Substitutions in a minibinder against an Xre-like antitoxin

The target is the antitoxin Xre-like helix-turn-helix domain-containing protein from Alphaproteobacteria.

Target sequence: MAGTAAKAYARIAAAWRLRNEEAAGLIDVSPRTWARMKAGNWSGRLSKDQLLRISGVTGLYKALHLYFSDPLADEWVGLANAGQSFGGQTPKDVMIGSGLPAILQTRDYVDALRGGV

Starting binder sequence: EEELRRRFRRAQAEAERLAGENADTETGRTLLERQGELAARFERLRGNERAMKRFVSVLEDANGQTEIWFRRQAQ

Computed backbone of the complex, before any changes:
Amino acid sequence: MAGTAAKAYARIAAAWRLRNEEAAGLIDVSPRTWARMKAGNWSGRLSKDQLLRISGVTGLYKALHLYFSDPLADEWVGLANAGQSFGGQTPKDVMIGSGLPAILQTRDYVDALRGGV
Amino acid sequence: EEELRRRFRRAQAEAERLAGENADTETGRTLLERQGELAARFERLRGNERAMKRFVSVLEDANGQTEIWFRRQAQ
């Protein structure tokens, strides 16, 4: 479970072009742990919170690609958003700063464009 | 519910404008393709005001993000 989740996350972090600090912070891992995940030689454990963050990020990634195409689908998290939930910050900065609740809220927010299907 | 439908129509018109002004890009062409689905998706939420409100709010935000992104590409 953790190895599969880590691999999926590394692909998403690369697609979103997250800086190493951002990628580590988004799922609450140390810079060293992130470096090992990125290199593909990670075999450690992730906490329940970390696994849920990865699950939320994966869901957000899928929701973005249902409405947008590349490259906007992958750039969306880095665009300043004036909406109430983001207050002029980027969605990635809000998710990094507020953790799992913000990640799940952002995923559900974008997923709303599916219209109940 | 009538207010949400008016907001939806405005948001849909704005999405259409952005797509049309940028139809020479892949992102603009993708948005143009998505216009045909928006009304059907919104109508599936009929009777669920909370879901309709969320849909419209996210579409309005998506329009803003799309406009910001296209503006940056033009520079």
């Amino acid at each position: 479970m953790a190895g599969t989740a880590a691999k999926a996350y590394a692909r998403i972090a690369a697609a979103w072009r997250l800086r190493n600090e951002e990628a580590a912070g988004l799922i609450d891992v140390s810079p060293r742990t992130w470096a090992r995940m990125k290199a593909g030689n990670w075999s450690g454990r992730l906490s329940k919170d970390q696994l849920l963050r990865i699950s939320g990020v994966t869901g957000l990634y899928k929701a973005l690609h249902l409405y947008f195409s590349d490259p906007l689908a992958d750039e969306w998290v880095g665009l300043a958003n004036a909406g109430q939930s983001f207050g002029g910050q980027t969605p990635k900065d809000v998710m990094i700063g507020s953790g799992l609740p913000a990640i799940l809220q952002t995923r559900d927010y974008v997923d709303a464009l599916r219209g109940g299907v | 519910e009538e207010e949400l439908r008016r907001r939806f129509r405005r948001a849909q018109a704005e999405a259409e404008r952005l797509a049309g002004e940028n139809a020479d890009t892949e992102t603009g062409r993708t948005l143009l393709e998505r216009q045909g689905e928006l009304a059907a998706r919104f109508e599936r939420l009929r009777g669920n005001e909370r879901a309709m409100k969320r849909f419209v709010s996210v579409l309005e935000d998506a329009n803003g993000q799309t406009e910001i992104w296209f503006r940056r590409q033009a520079q």

All structures and binding effects described here are computed, not measured.

1. Would you expect T to N at binder position 30 to loosen the hold on the target? Prediction: Yes, it loosens. In the starting design, T30 on helix 2 rests against target S69, whereas the mutant cannot be placed on the target with confidence. Threonine's compact, branched shape may suit this spot better than a more polar amide. T30 stays.

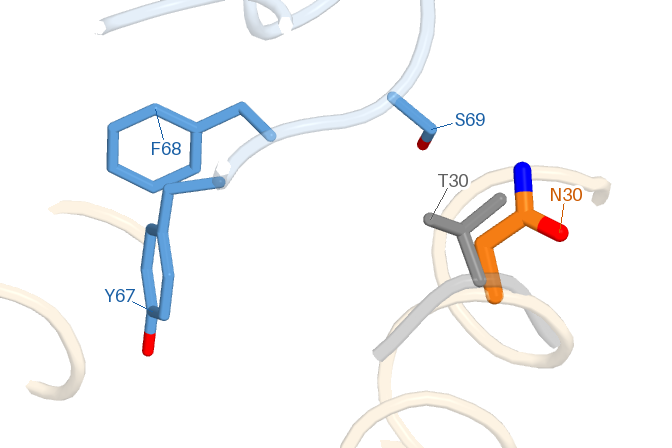
T to N at position 30 near target Y67, F68 and S69, with the old side chain gray, the new one orange and target residues blue. These views use one predicted model apiece and draw its polar contacts as dashes; the text follows the consensus of the predictions, so the two can differ.

2. Would R to T at position 44 help or hurt the interaction? Prediction: Hurt. Binder R44, on helix 2, hydrogen bonds to the backbone of target R114. Threonine is probably too short to reach it, though the mutant yields no reliable bound structure to check. R44 is kept.

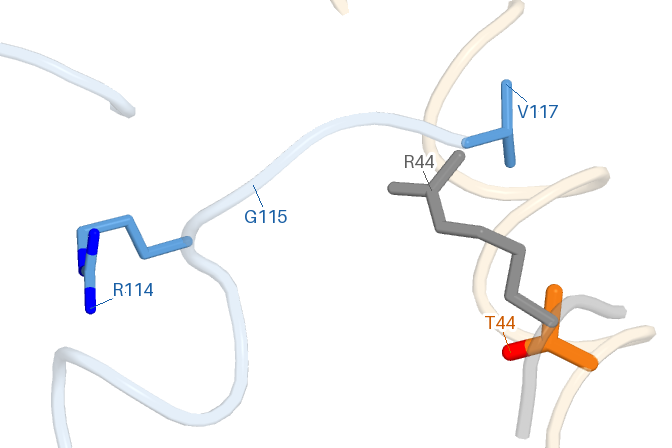
R to T at position 44, with target R114, G115 and V117.

3. Briefly, what does A to L at position 62 do to binding? Prediction: Improves it. Alanine here on helix 3 touches target F68, while leucine also reaches Y67 and W76, probably filling space among these aromatic rings. Binder Q35 gains a hydrogen bond to target Y67, and binder Q65 bonds to target W76 and N81, although binder R44 loses its backbone bond. This mutant becomes the best design so far.

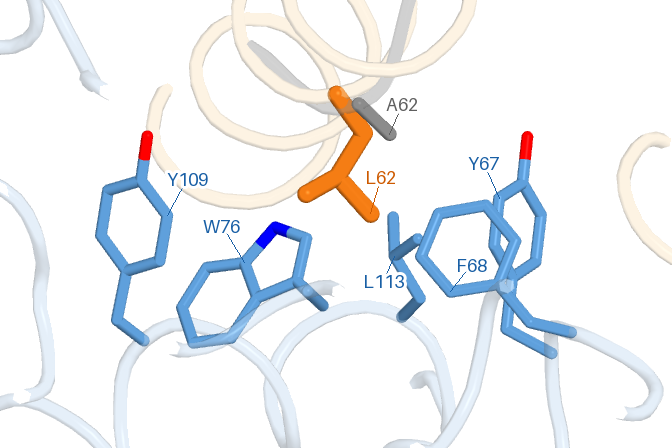
A to L at position 62, with target Y67, F68 and W76.

4. In which direction does W to F at position 69 shift affinity? Prediction: Downward; affinity likely drops sharply. Binder W69, on helix 3, lies against target P71, L72, E75 and L79 and hydrogen bonds to E75. The mutant has no dependable placement, perhaps because phenylalanine offers less surface and lacks the ring NH donor. W69 stays.

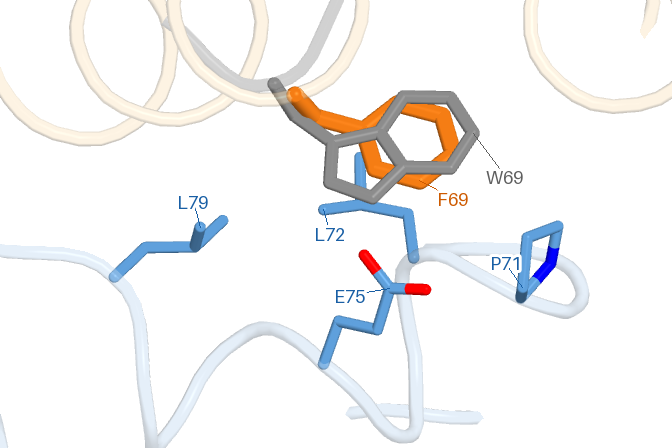
W to F at position 69, with target P71, L72, E75 and L79.

5. Is L to A at position 59 a gain or a loss for binding, in your view? Prediction: Seemingly a large loss. Leucine on helix 3 only grazes target Y67 and L113, and alanine grazes L113 alone. Despite new contacts elsewhere, binder L31, R34 and Q35 each lose an interaction with target Y67, suggesting that leucine supports the neighboring interface. L59 is retained.

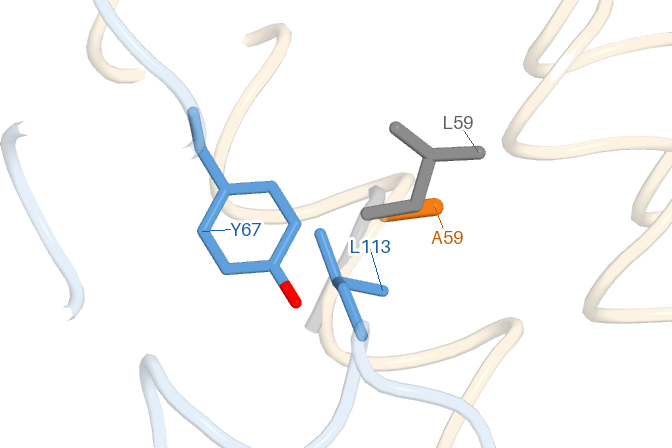
L to A at position 59, with target Y67 and L113.

6. Claim: R to F at position 41 improves on the best design so far. Agree or disagree? Prediction: Disagree; it binds worse. Both side chains on helix 2 meet target R114, but phenylalanine cannot make arginine's hydrogen bond to the backbone of target L113, a likely cause of the decline. Binder R72 also loses its packing against target L79. The substitution is dropped.

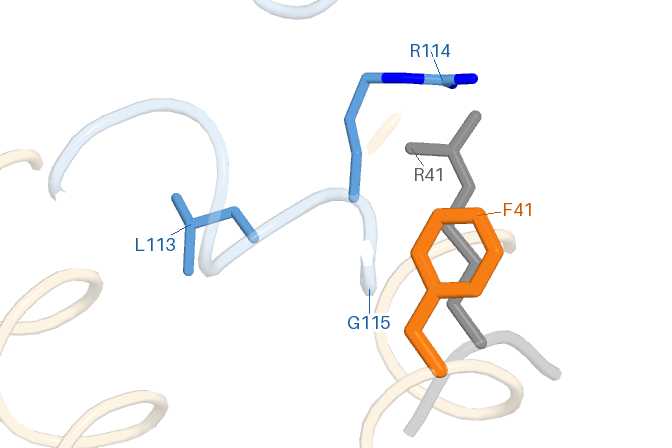
R to F at position 41, with target L113, R114 and G115.

7. Would you expect T to H at position 27 to loosen the binder's hold? Prediction: Yes, it loosens greatly. Binder T27, on helix 2, sits against target L72. Histidine's ring may be too bulky here, but no trustworthy complex emerges to show it. The best design so far is unchanged.

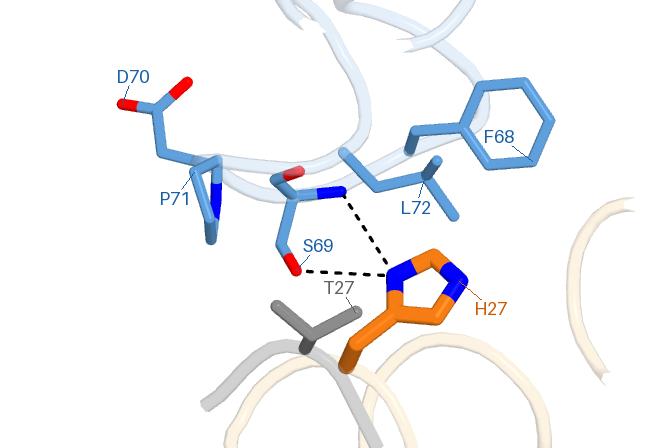
T to H at position 27, with target F68 through L72.

8. Would R to N at position 41 help or hurt the interaction? Prediction: Help. Asparagine preserves the hydrogen bond to the backbone of target L113 and the contact with R114. Binder L38 now meets target Y67 and L113, and binder R44 regains its bond to the target R114 backbone, while binder R34 and Q35 lose their bonds to target Y67. A shorter donor may let helix 2 settle more favorably. N41 is carried forward.

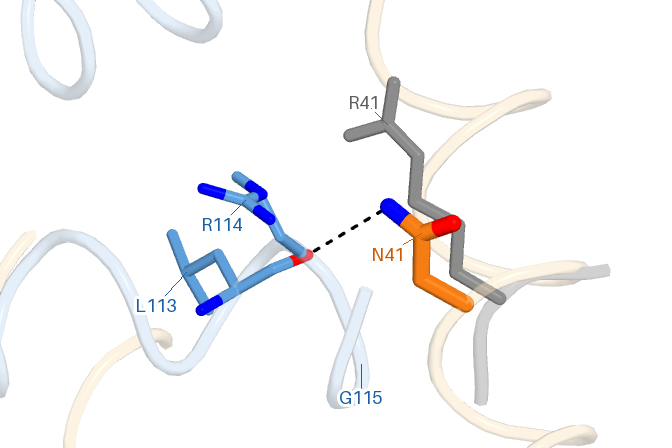
R to N at position 41, with target L113, R114 and G115.

9. Briefly, how does T to V at position 27 affect binding? Prediction: Improves it. Valine keeps the contact with target L72, and its backbone forms a hydrogen bond to target S69. Exchanging a hydroxyl for a methyl adds little bulk and plausibly suits the nonpolar leucine better. V27 joins the best design so far.

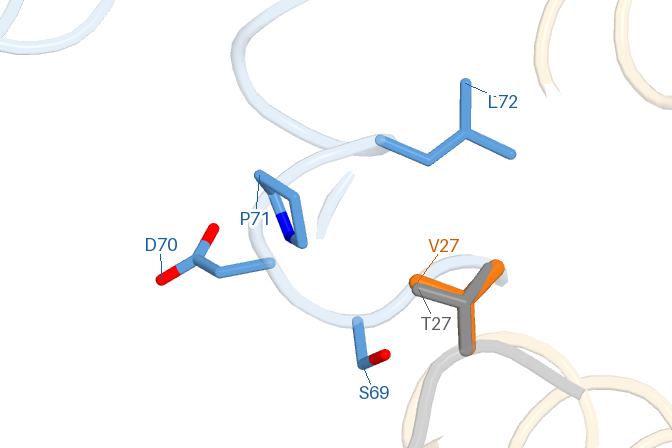
T to V at position 27, with target S69, D70, P71 and L72.

10. With binder N41 and V27 in place, which way does W to F at position 69 shift affinity? Prediction: Downward; affinity likely drops. This time phenylalanine can be placed against target P71, L72 and E75, but it lacks tryptophan's contact with L79 and hydrogen bond to E75. Those losses probably matter, though binder R54 also lets go of target D108. W69 stays.

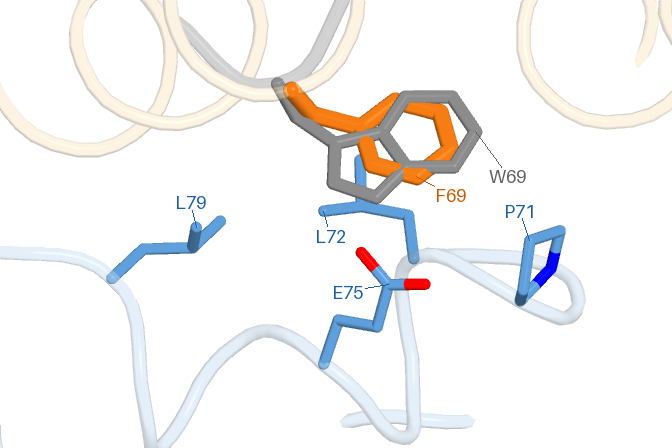
W to F at position 69, beside target P71, L72, E75 and L79.

11. Are E to S at position 1 and G to P at position 64, taken together, a gain or a loss for binding? Prediction: Seemingly a gain. Position 1 lies in a loop and position 64 in helix 3, and neither touches the target steadily before or after. Binder D61 gains packing against target Y109, but the contacts do not really explain the result, especially as proline usually disturbs helices. Neither substitution can be credited alone, and both are kept.

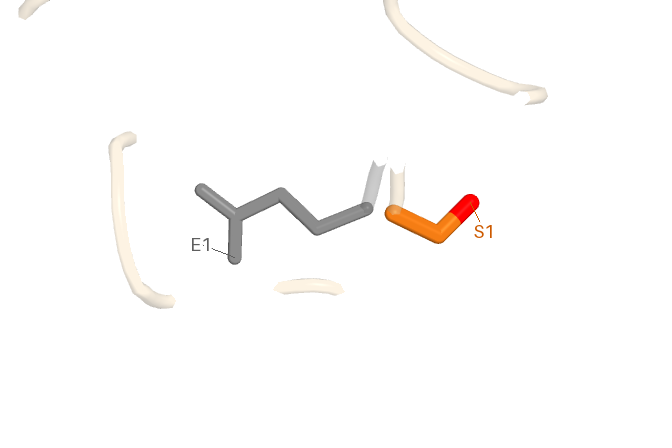
E to S at position 1, with no target residue near enough to be drawn.

12. Claim: V to I at position 27 gives a better binder than the best design so far. Agree or disagree? Prediction: Disagree; it binds much worse. Valine rests on target L72, while isoleucine also touches S69 and P71. Together with the histidine result, this suggests a tight size limit, where extra contact means crowding. V27 remains.

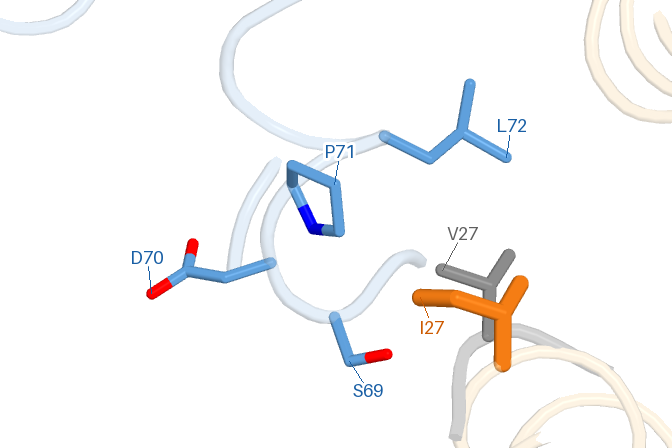
V to I at position 27, with target S69, D70, P71 and L72.

13. Would you expect W to S at position 69 to loosen the hold on the target? Prediction: Yes, severely. No convincing bound arrangement is found for this mutant. Serine can form hydrogen bonds, but is presumably far too small to replace tryptophan across target P71, L72, E75 and L79. W69 is retained.

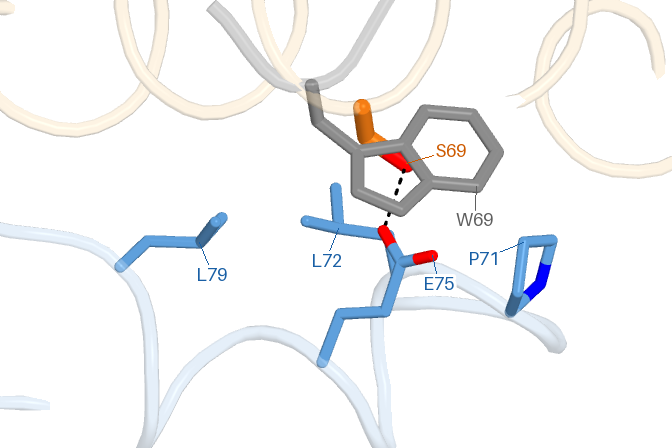
W to S at position 69, with target P71, L72, E75 and L79.

14. Would F to D at position 55 help or hurt the interaction? Prediction: Hurt, badly. Phenylalanine on helix 3 leans on target L113, whereas aspartate meets A112 instead. Binder N41 and R44 also lose their hydrogen bonds to the target backbone. A charged group is probably a poor match for this nonpolar patch. F55 stays.

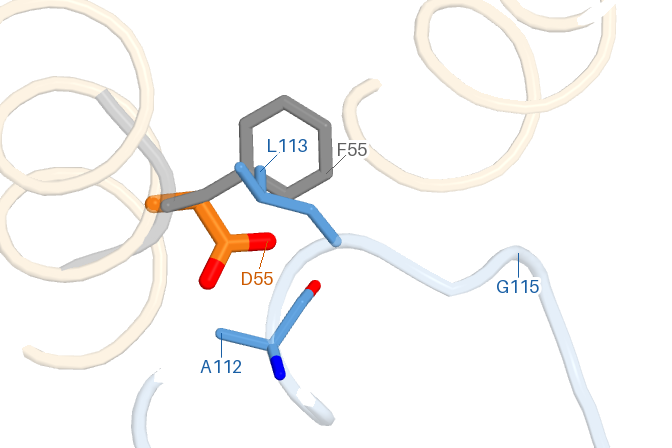
F to D at position 55, with target A112, L113 and G115.

15. Briefly, what does R to I at position 72 mean for binding? Prediction: Impairs it greatly. Arginine on helix 3 merely brushes target L79, and isoleucine makes no lasting target contact. Binder Q65 also loses its packing against that leucine, but these small changes hardly account for so large a drop. R72 is kept.

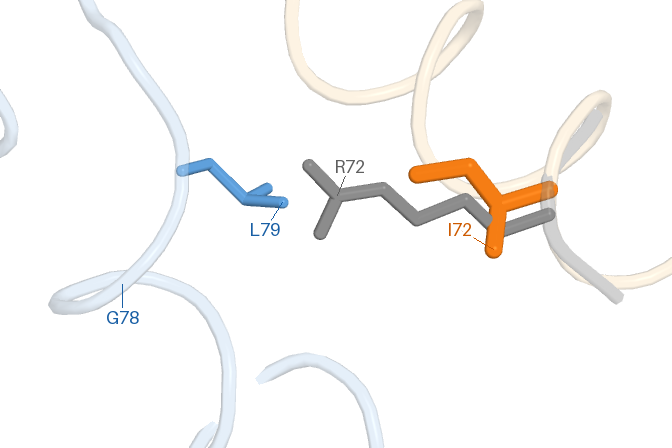
R to I at position 72, with target G78 and L79.

16. In which direction does F to W at position 55 shift affinity? Prediction: Downward; affinity likely falls steeply. Tryptophan trades the contact with target L113 for packing against A112 and a hydrogen bond to its backbone. Binder L38 parts from target Y67 and L113, and binder N41 loses its backbone bond, so despite gains elsewhere the larger ring may displace helix 2. F55 remains.

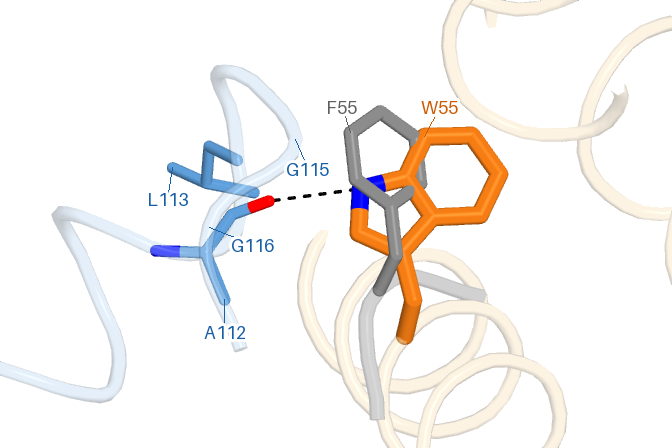
F to W at position 55, with target A112, L113, G115 and G116.

17. Claim: R to Y at position 54 beats the best design so far. Agree or disagree? Prediction: Disagree; binding is about equal. Arginine on helix 3 contacts target D108 and A112, while tyrosine contacts Y109 and A112. Elsewhere, binder Q35 gains a bond to target Y67 and binder L38 leaves target L113, among shifts that seem to cancel. The substitution is not adopted.

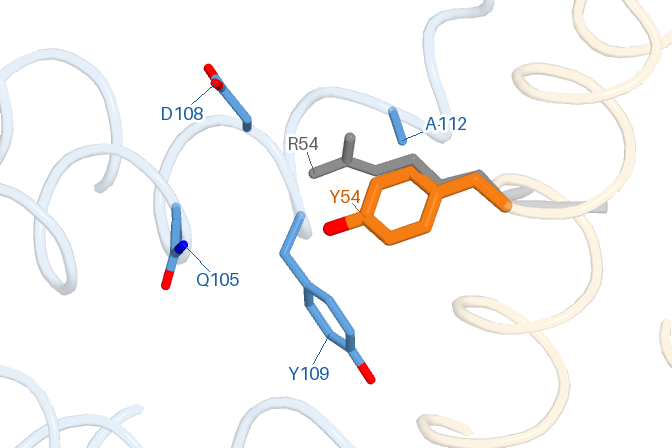
R to Y at position 54, with target Q105, D108, Y109 and A112.

The best design overall is mutant 11, which carries S1, V27, N41, L62 and P64. Its interface is modelled with confidence, and it is predicted to bind far better than the starting design.

Final binder sequence: SEELRRRFRRAQAEAERLAGENADTEVGRTLLERQGELAANFERLRGNERAMKRFVSVLEDLNPQTEIWFRRQAQ

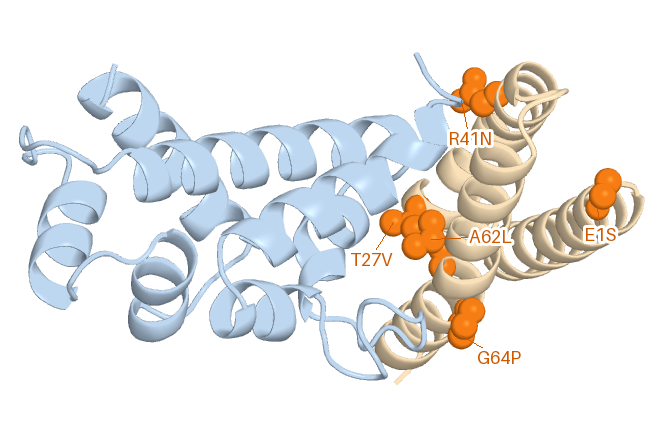
The whole final complex, with the target pale blue, the binder pale orange and side chains that differ from the start as orange spheres.

The predictions favor a binder that covers the target's nonpolar side chains and hydrogen bonds to its exposed backbone. On binder helix 3, that means leucine at position 62 against target F68 and W76, phenylalanine at 55 against target L113, and tryptophan at 69 spanning target P71, L72 and L79 while bonding to E75. Binder V58, D61 and Q65 also line the modelled interface, though no mutant tests them. On helix 2, the predictions favor a small nonpolar valine at 27 beside target L72, a short asparagine donor at 41 for the backbone of target L113, and a long arginine at 44 for that of target R114.

They also favor keeping binder T30, L59 and R72, modest as their contacts look, while position 54 accepts arginine or tyrosine. They argue against extra bulk at 27, a side chain unable to hydrogen bond at 41, a negative charge or larger ring at 55, and a smaller side chain at 69.